Designing a minibinder for eIF3 subunit K

The target is subunit K of eukaryotic translation initiation factor 3, a complex that helps begin protein synthesis. The site is a mostly helical surface with adjoining loops and a short strand, and the binder is a 79-residue miniprotein.

Target sequence: MSGEDPQERPDYITSIINGLERYNPEAVGSLEGYLSQQCEERYCDCNANRTLLKLYQLNPDRIKDEVITNILVKAMTQFPSSQFNQAMHLINPSAQTSNSELSEAVAKLRELNNQLEGAQYARFWATLDSDDLYADLTTDISGFEEIIRLRIAQLVSQAFREIQVGILEQWLGMSDDGVRKFVTETCGWKVDGANVLIPKNPENEAKKAEIREDVNVDMFSRVVRRAWEEAA

Starting binder: DDDDDEEEEEEEEEERYRLRVLKNMVKQYLRQVSGDDDDDDDDDDDIDNEEFMKLLKKHPPVLHLIRNLPEILKFIRSQ

All structures and outcomes here are computed, not measured. Each round mutates the template, the best design so far. Mutated residues belong to the binder, and the partners they touch belong to the target.

What does R18W+N68G do to the starting design? Arg18, in helix 1, packs against target Pro80 and hydrogen-bonds to Gln158. Asn68, in helix 3, bonds to the backbone of Gln158 and Ala206.

Prediction: The pair is expected to hurt badly, and the model cannot place the binder reliably. Lost hydrogen bonds, tryptophan's bulk or glycine's flexibility could each be responsible.

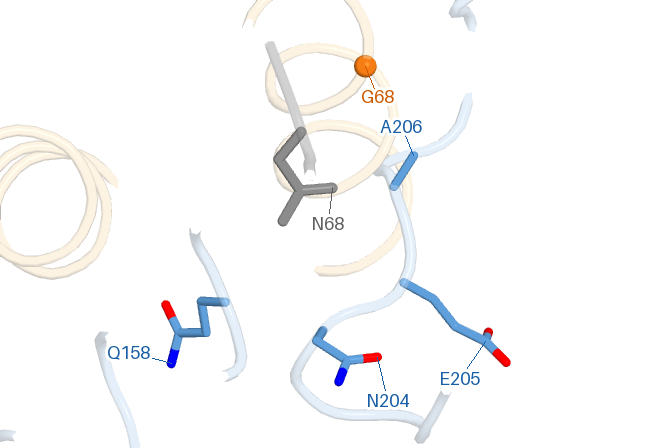
N68G near target Gln158 and Ala206, with the old side chain in gray, the new residue in orange and the target in blue. Only one of the repeated predictions is pictured each time, with dashes for its possible hydrogen bonds; the discussion ignores those that don't recur across predictions.

How does L56M+R67K fare? Leu56, in helix 2, rests on target Phe220. Arg67, in a loop, hydrogen-bonds to the backbone of Ser157, Ala159, Phe160 and Ile198, and to Asn204.

Prediction: Binding is predicted to weaken greatly. The binder docks differently, with Met56 making no lasting contact and Lys67 only grazing target Glu117 through Ala119. Lysine keeps the charge, but probably cannot replace arginine's spread of hydrogen-bond donors.

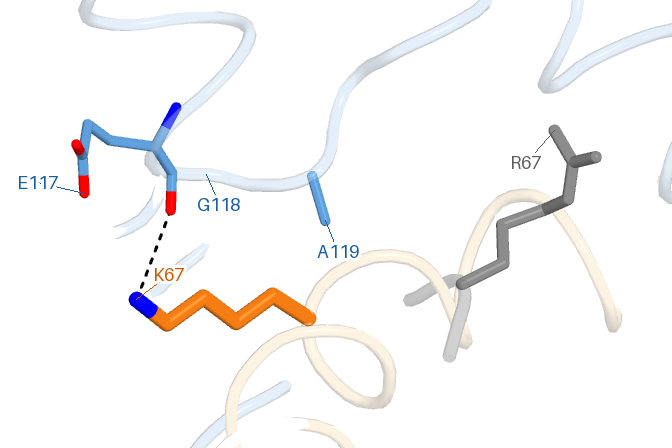
R67K with target Glu117, Gly118 and Ala119.

What about L56K+R77M? Leu56 lies against target Phe220, while Arg77, in helix 3, just brushes Asn216.

Prediction: This is predicted to destabilize the complex. Neither new residue holds a contact, the pose shifts, and binder residues 64 and 65 lose their backbone bonds to target Arg161. Lysine may be a poor substitute beside an aromatic ring.

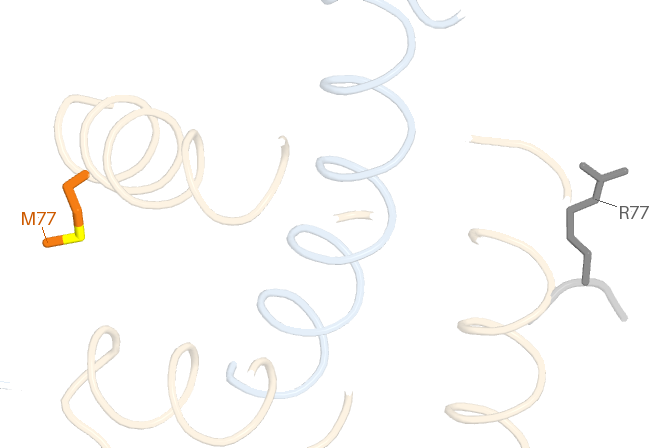
R77M, with no target residue near enough to draw.

What follows from L65Q+R77E? Leu65, at the end of helix 2, pairs its backbone with target Arg161 and packs against Glu162. Arg77 skims Asn216.

Prediction: The mutations are predicted to strengthen binding, and this becomes the template. Gln65 keeps the backbone bond and Glu77 packs against target Met219. Binder Leu63, Glu71 and Leu73 gain contacts with target Trp228, Ile211 and Phe220, respectively. That broader packing may explain the gain, though neither mutation is isolated.

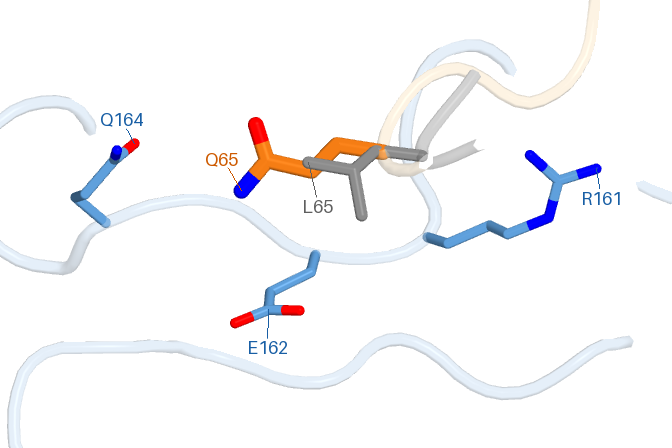
L65Q with target Arg161, Glu162 and Gln164.

How does the new template respond to R67P+L73R? Arg67 bonds to the target backbone around Phe160, and Leu73, in helix 3, packs against Phe220 and Val223.

Prediction: The change is predicted to be deleterious. The pose moves, Pro67 merely grazes target Glu205 and Ala206, and Arg73 finds no stable partner. Proline cannot donate hydrogen bonds, and arginine likely suits a hydrophobic patch poorly.

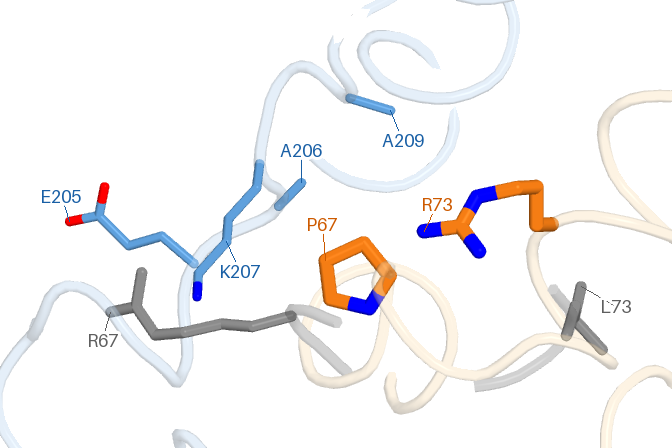
R67P+L73R with target Glu205, Ala206, Lys207 and Ala209.

What is the effect of P60K+N68A? Pro60, in helix 2, touches target Trp228, and Asn68 bonds to the backbone of Gln158.

Prediction: The pair is predicted to stabilize the complex and is carried forward. Lys60 has no persistent contact, while Ala68 packs against target Ala159 and forms a backbone bond with it. A small side chain may let the chains approach closely, and alanine supports a helix better than glycine. Replacing proline could also steady helix 2.

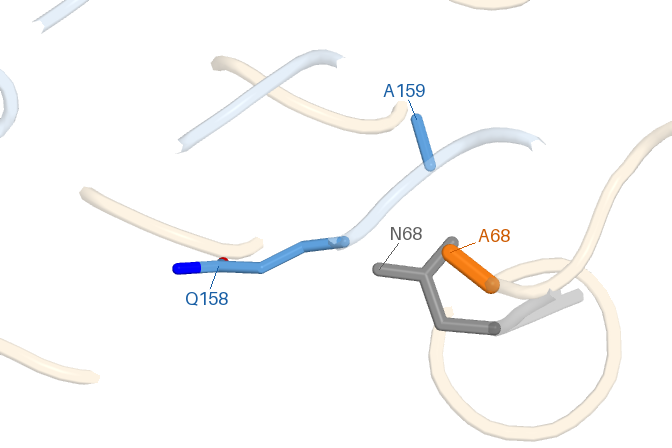
N68A with target Gln158 and Ala159.

What happens with V33A+R67S? Val33, in helix 1, lightly touches target Gln164 and Ile167. Arg67 reaches the backbone of Ser157, Phe160 and Ile198.

Prediction: Weaker binding is predicted. Ala33 falls out of contact. Ser67 bonds to the target backbone from Gln158 to Phe160, but misses Ser157 and Ile198, presumably because it is too short.

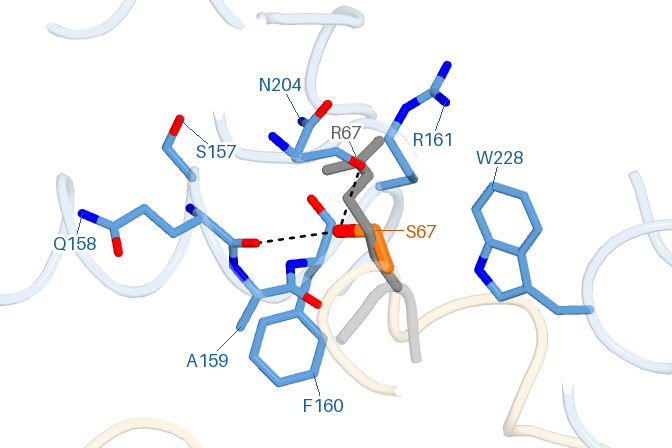
R67S with target Ser157 through Arg161 and Asn204.

And Q32M+R67S? Gln32, in helix 1, packs against target Ile167 and hydrogen-bonds to Gln170 and Trp171. Arg67 has the same backbone partners as before.

Prediction: This is expected to hurt too. Met32 packs against Gln32's partners without hydrogen bonds, and Ser67 again misses Ser157 and Ile198. Both serine variants also lose the bond from binder His64 to target Arg161, which points to R67S as the shared cause.

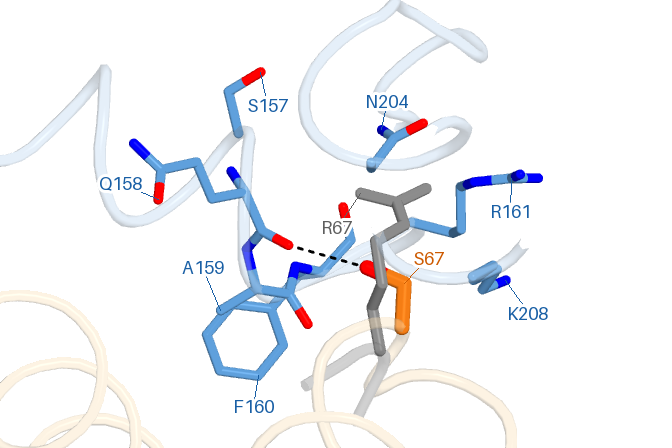
R67S with target Ser157 through Arg161, Asn204 and Lys208.

What does Q32N+K54Q change? Gln32 bonds to target Gln170 and Trp171, whereas Lys54, in helix 2, has no regular partner.

Prediction: The pair is predicted to be neutral, so the template stays. The shorter Asn32 keeps only the packing against Ile167, and Gln54 remains free. The hydrogen bonds at position 32 appear dispensable.

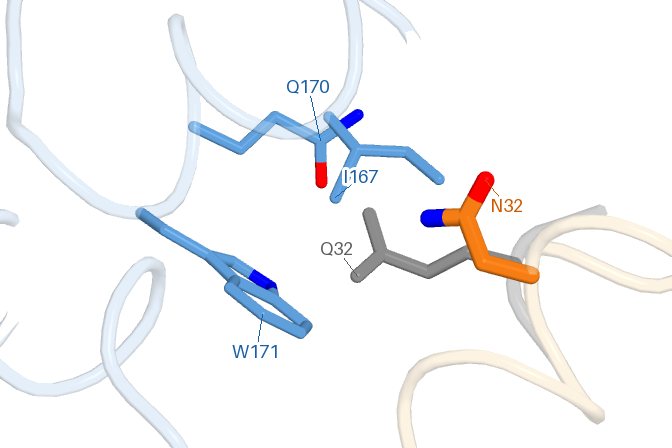
Q32N with target Ile167, Gln170 and Trp171.

How about D3G+D43E? Asp3, near the binder's N-terminus, makes no lasting contact. Asp43, in the acidic loop, bonds through its backbone to target Gln120.

Prediction: Little change in binding is expected. Neither new residue holds on to the target, suggesting that this loop bond contributes little.

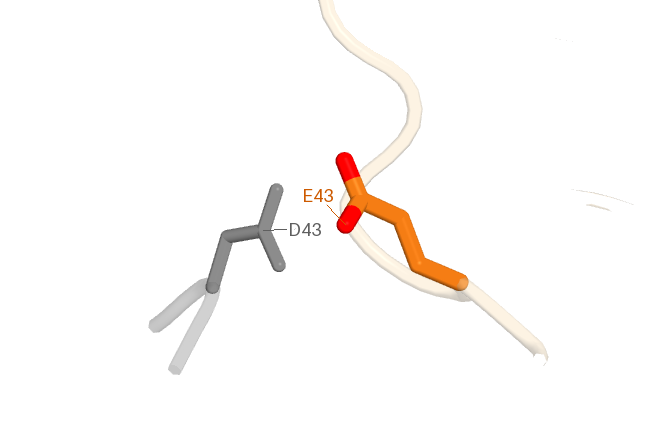
D43E, with no target residue within drawing range.

What comes of Y29F+D45G? Tyr29, in helix 1, packs among target Phe160, Ile163, Ile167 and Trp171. Asp45, in the acidic loop, has no fixed partner.

Prediction: Predicted binding stays about level. Phe29 keeps the same packing, and Gly45 brushes target Gly118 and Gln120. The ring seems to matter more than the hydroxyl.

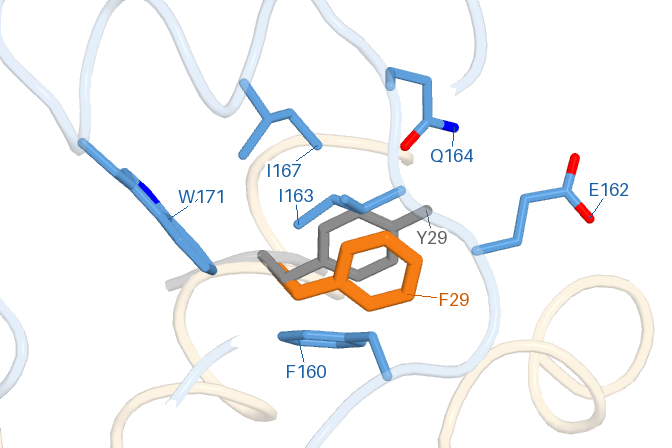
Y29F with target Phe160, Ile163, Ile167 and Trp171.

What if the mutations are Y29F+Q32M? Tyr29 occupies that hydrophobic patch, with Gln32 bonding to target Gln170 and Trp171 alongside it.

Prediction: The combination is predicted to be neutral. Phe29 preserves the ring contacts, and Met32 packs against Ile167, Gln170 and Trp171. Methionine's tolerance here supports the inference that serine caused the loss in Q32M+R67S.

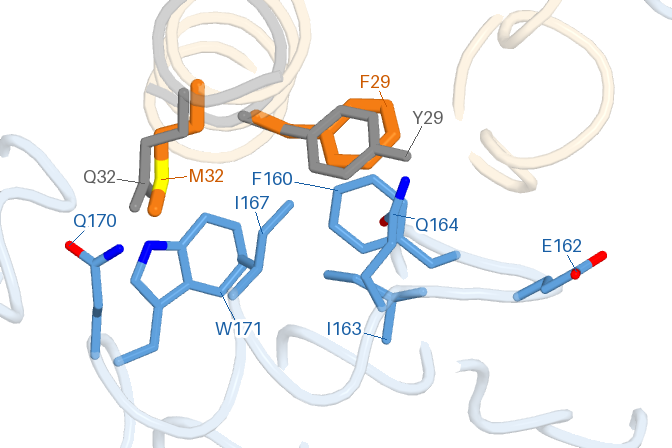
Y29F+Q32M with target Phe160, Ile163, Ile167, Gln170 and Trp171.

Where does D44Y+L56W lead? Asp44, in the acidic loop, forms a salt bridge with target Arg123, and Leu56 now packs against Val224.

Prediction: A less stable complex is predicted. Tyr44 trades the salt bridge for packing against target Asn114, and Trp56 has no consistent contact. Either loss could matter, although methionine, lysine and tryptophan have all failed to keep leucine's packing at position 56.

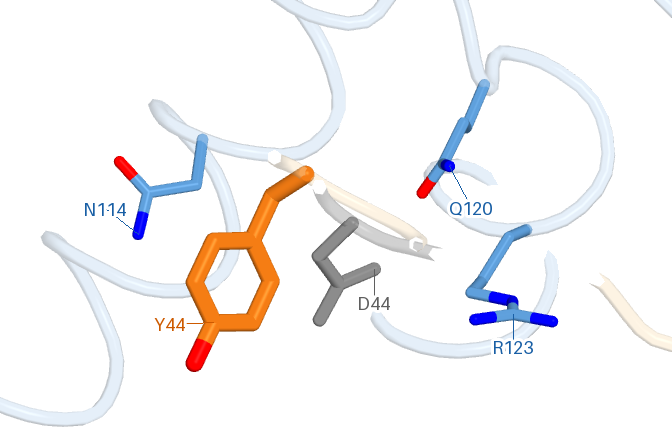
D44Y with target Asn114, Gln120 and Arg123.

What does E15K+Q28V do? Both sit in helix 1, where Glu15 grazes target Lys207 and Gln28 packs against Ala119.

Prediction: The pair is expected neither to help nor to hurt. Lys15 skims target Glu210, and Val28 touches Ala119 and Trp171. These positions seem permissive, even of a charge reversal at 15.

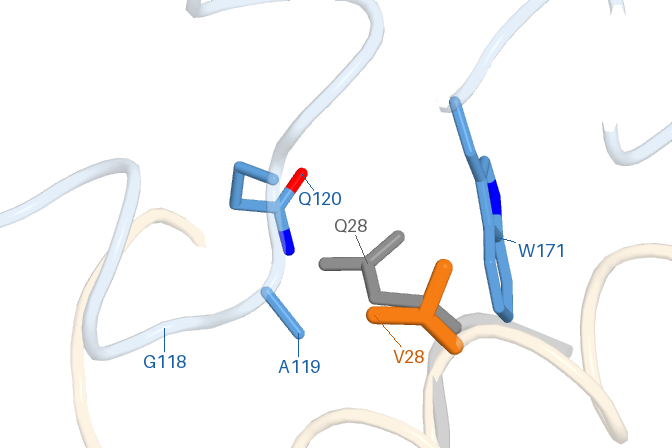
Q28V with target Gly118, Ala119, Gln120 and Trp171.

How does V21I+Y29R turn out? Val21, in helix 1, packs against target Pro80 and Glu117, while Tyr29 contacts Phe160, Ile163, Ile167 and Trp171.

Prediction: It is predicted to destabilize the complex severely. The pose shifts, Ile21 adds contact with target Phe79, and Arg29 loses both isoleucines. A charge in this hydrophobic patch is the likelier culprit, though crowding by Ile21 is possible.

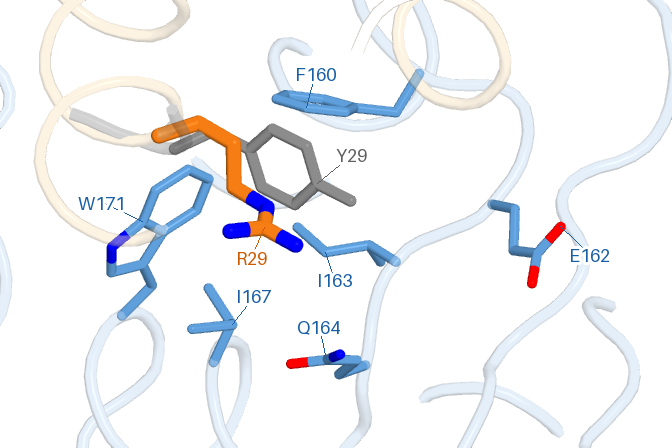
Y29R with target Phe160, Ile163, Ile167 and Trp171.

What about K57E+Q65L? Lys57, in helix 2, lightly touches target Val224. Gln65 pairs its backbone with Arg161 and packs against Glu162.

Prediction: A large loss of binding is predicted, with no dependable pose. The starting design docks with Leu65, so the charge reversal at 57 may be involved, but the contacts do not explain the result.

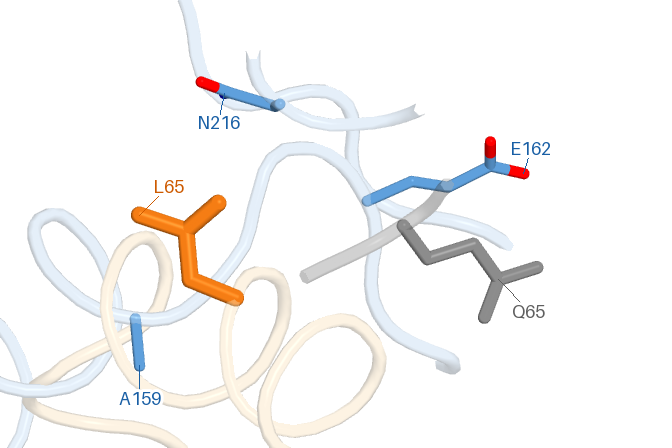
Q65L with target Ala159, Glu162 and Asn216.

What results from E14L+V26F? In helix 1, Glu14 packs against target Ser81 and Ser82 and hydrogen-bonds to Ser82, including its backbone. Val26 grazes Phe160.

Prediction: This is predicted to be strongly deleterious. Leu14 retains only the Ser81 contact. Phe26 packs against target Ala159 and Phe160, while binder Leu22 and Ala68 lose their packing on Ala159. Lost hydrogen bonds and crowding by the new ring may both contribute.

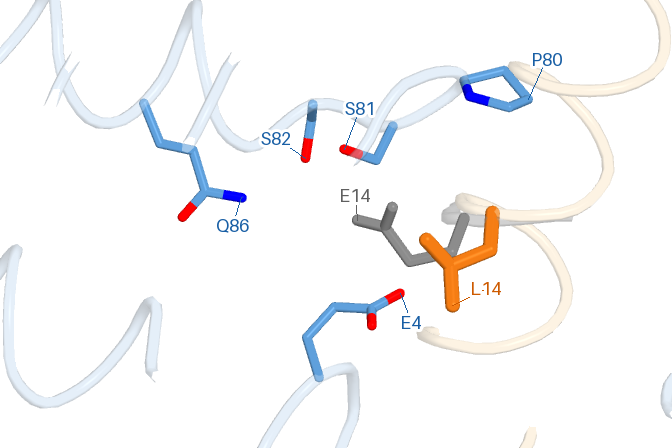
E14L with target Pro80, Ser81, Ser82 and Gln86.

The best design carries L65Q+R77E and P60K+N68A. It is predicted to bind far better than the start, with a confidently modelled interface.

Final binder: DDDDDEEEEEEEEEERYRLRVLKNMVKQYLRQVSGDDDDDDDDDDDIDNEEFMKLLKKHKPVLHQIRALPEILKFIESQ

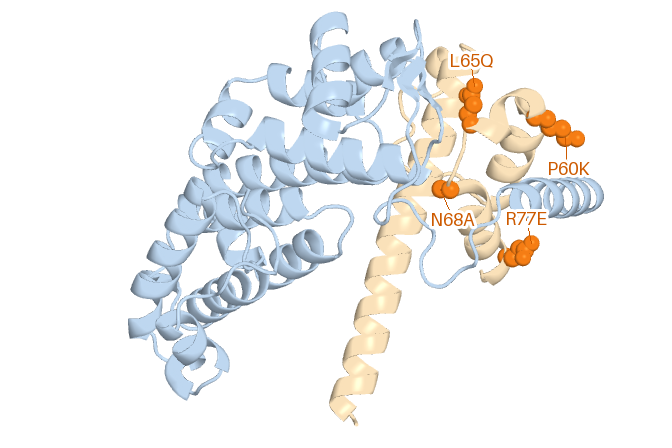
The final complex, with the target in pale blue, the binder in pale orange and the side chains that differ from the start as orange spheres.

What does this target want from a binder? The predictions favor a helix with a hydrophobic face, where binder Leu22, Met25 and an aromatic residue at 29 cover target Leu155, Phe160, Ile163, Ile167 and Trp171. Binder Met25 was never varied, so its role is inferred from contacts alone. Along the same helix, the models favor keeping Glu14 bonded to target Ser82 and Arg18 to Gln158.

They also favor a close fit to the target backbone from Ser157 to Arg161, using Gln65, the long, donor-rich Arg67 and a small Ala68, with Leu56 packing on target Val224. Binder positions 15, 28 and 32 appear tolerant. Because mutations came in pairs, the cautions are inferences, but the predictions argue against replacing Arg67 or Leu56, putting charge at 29 or 73, adding bulk at 26, or removing the polar side chain at 14.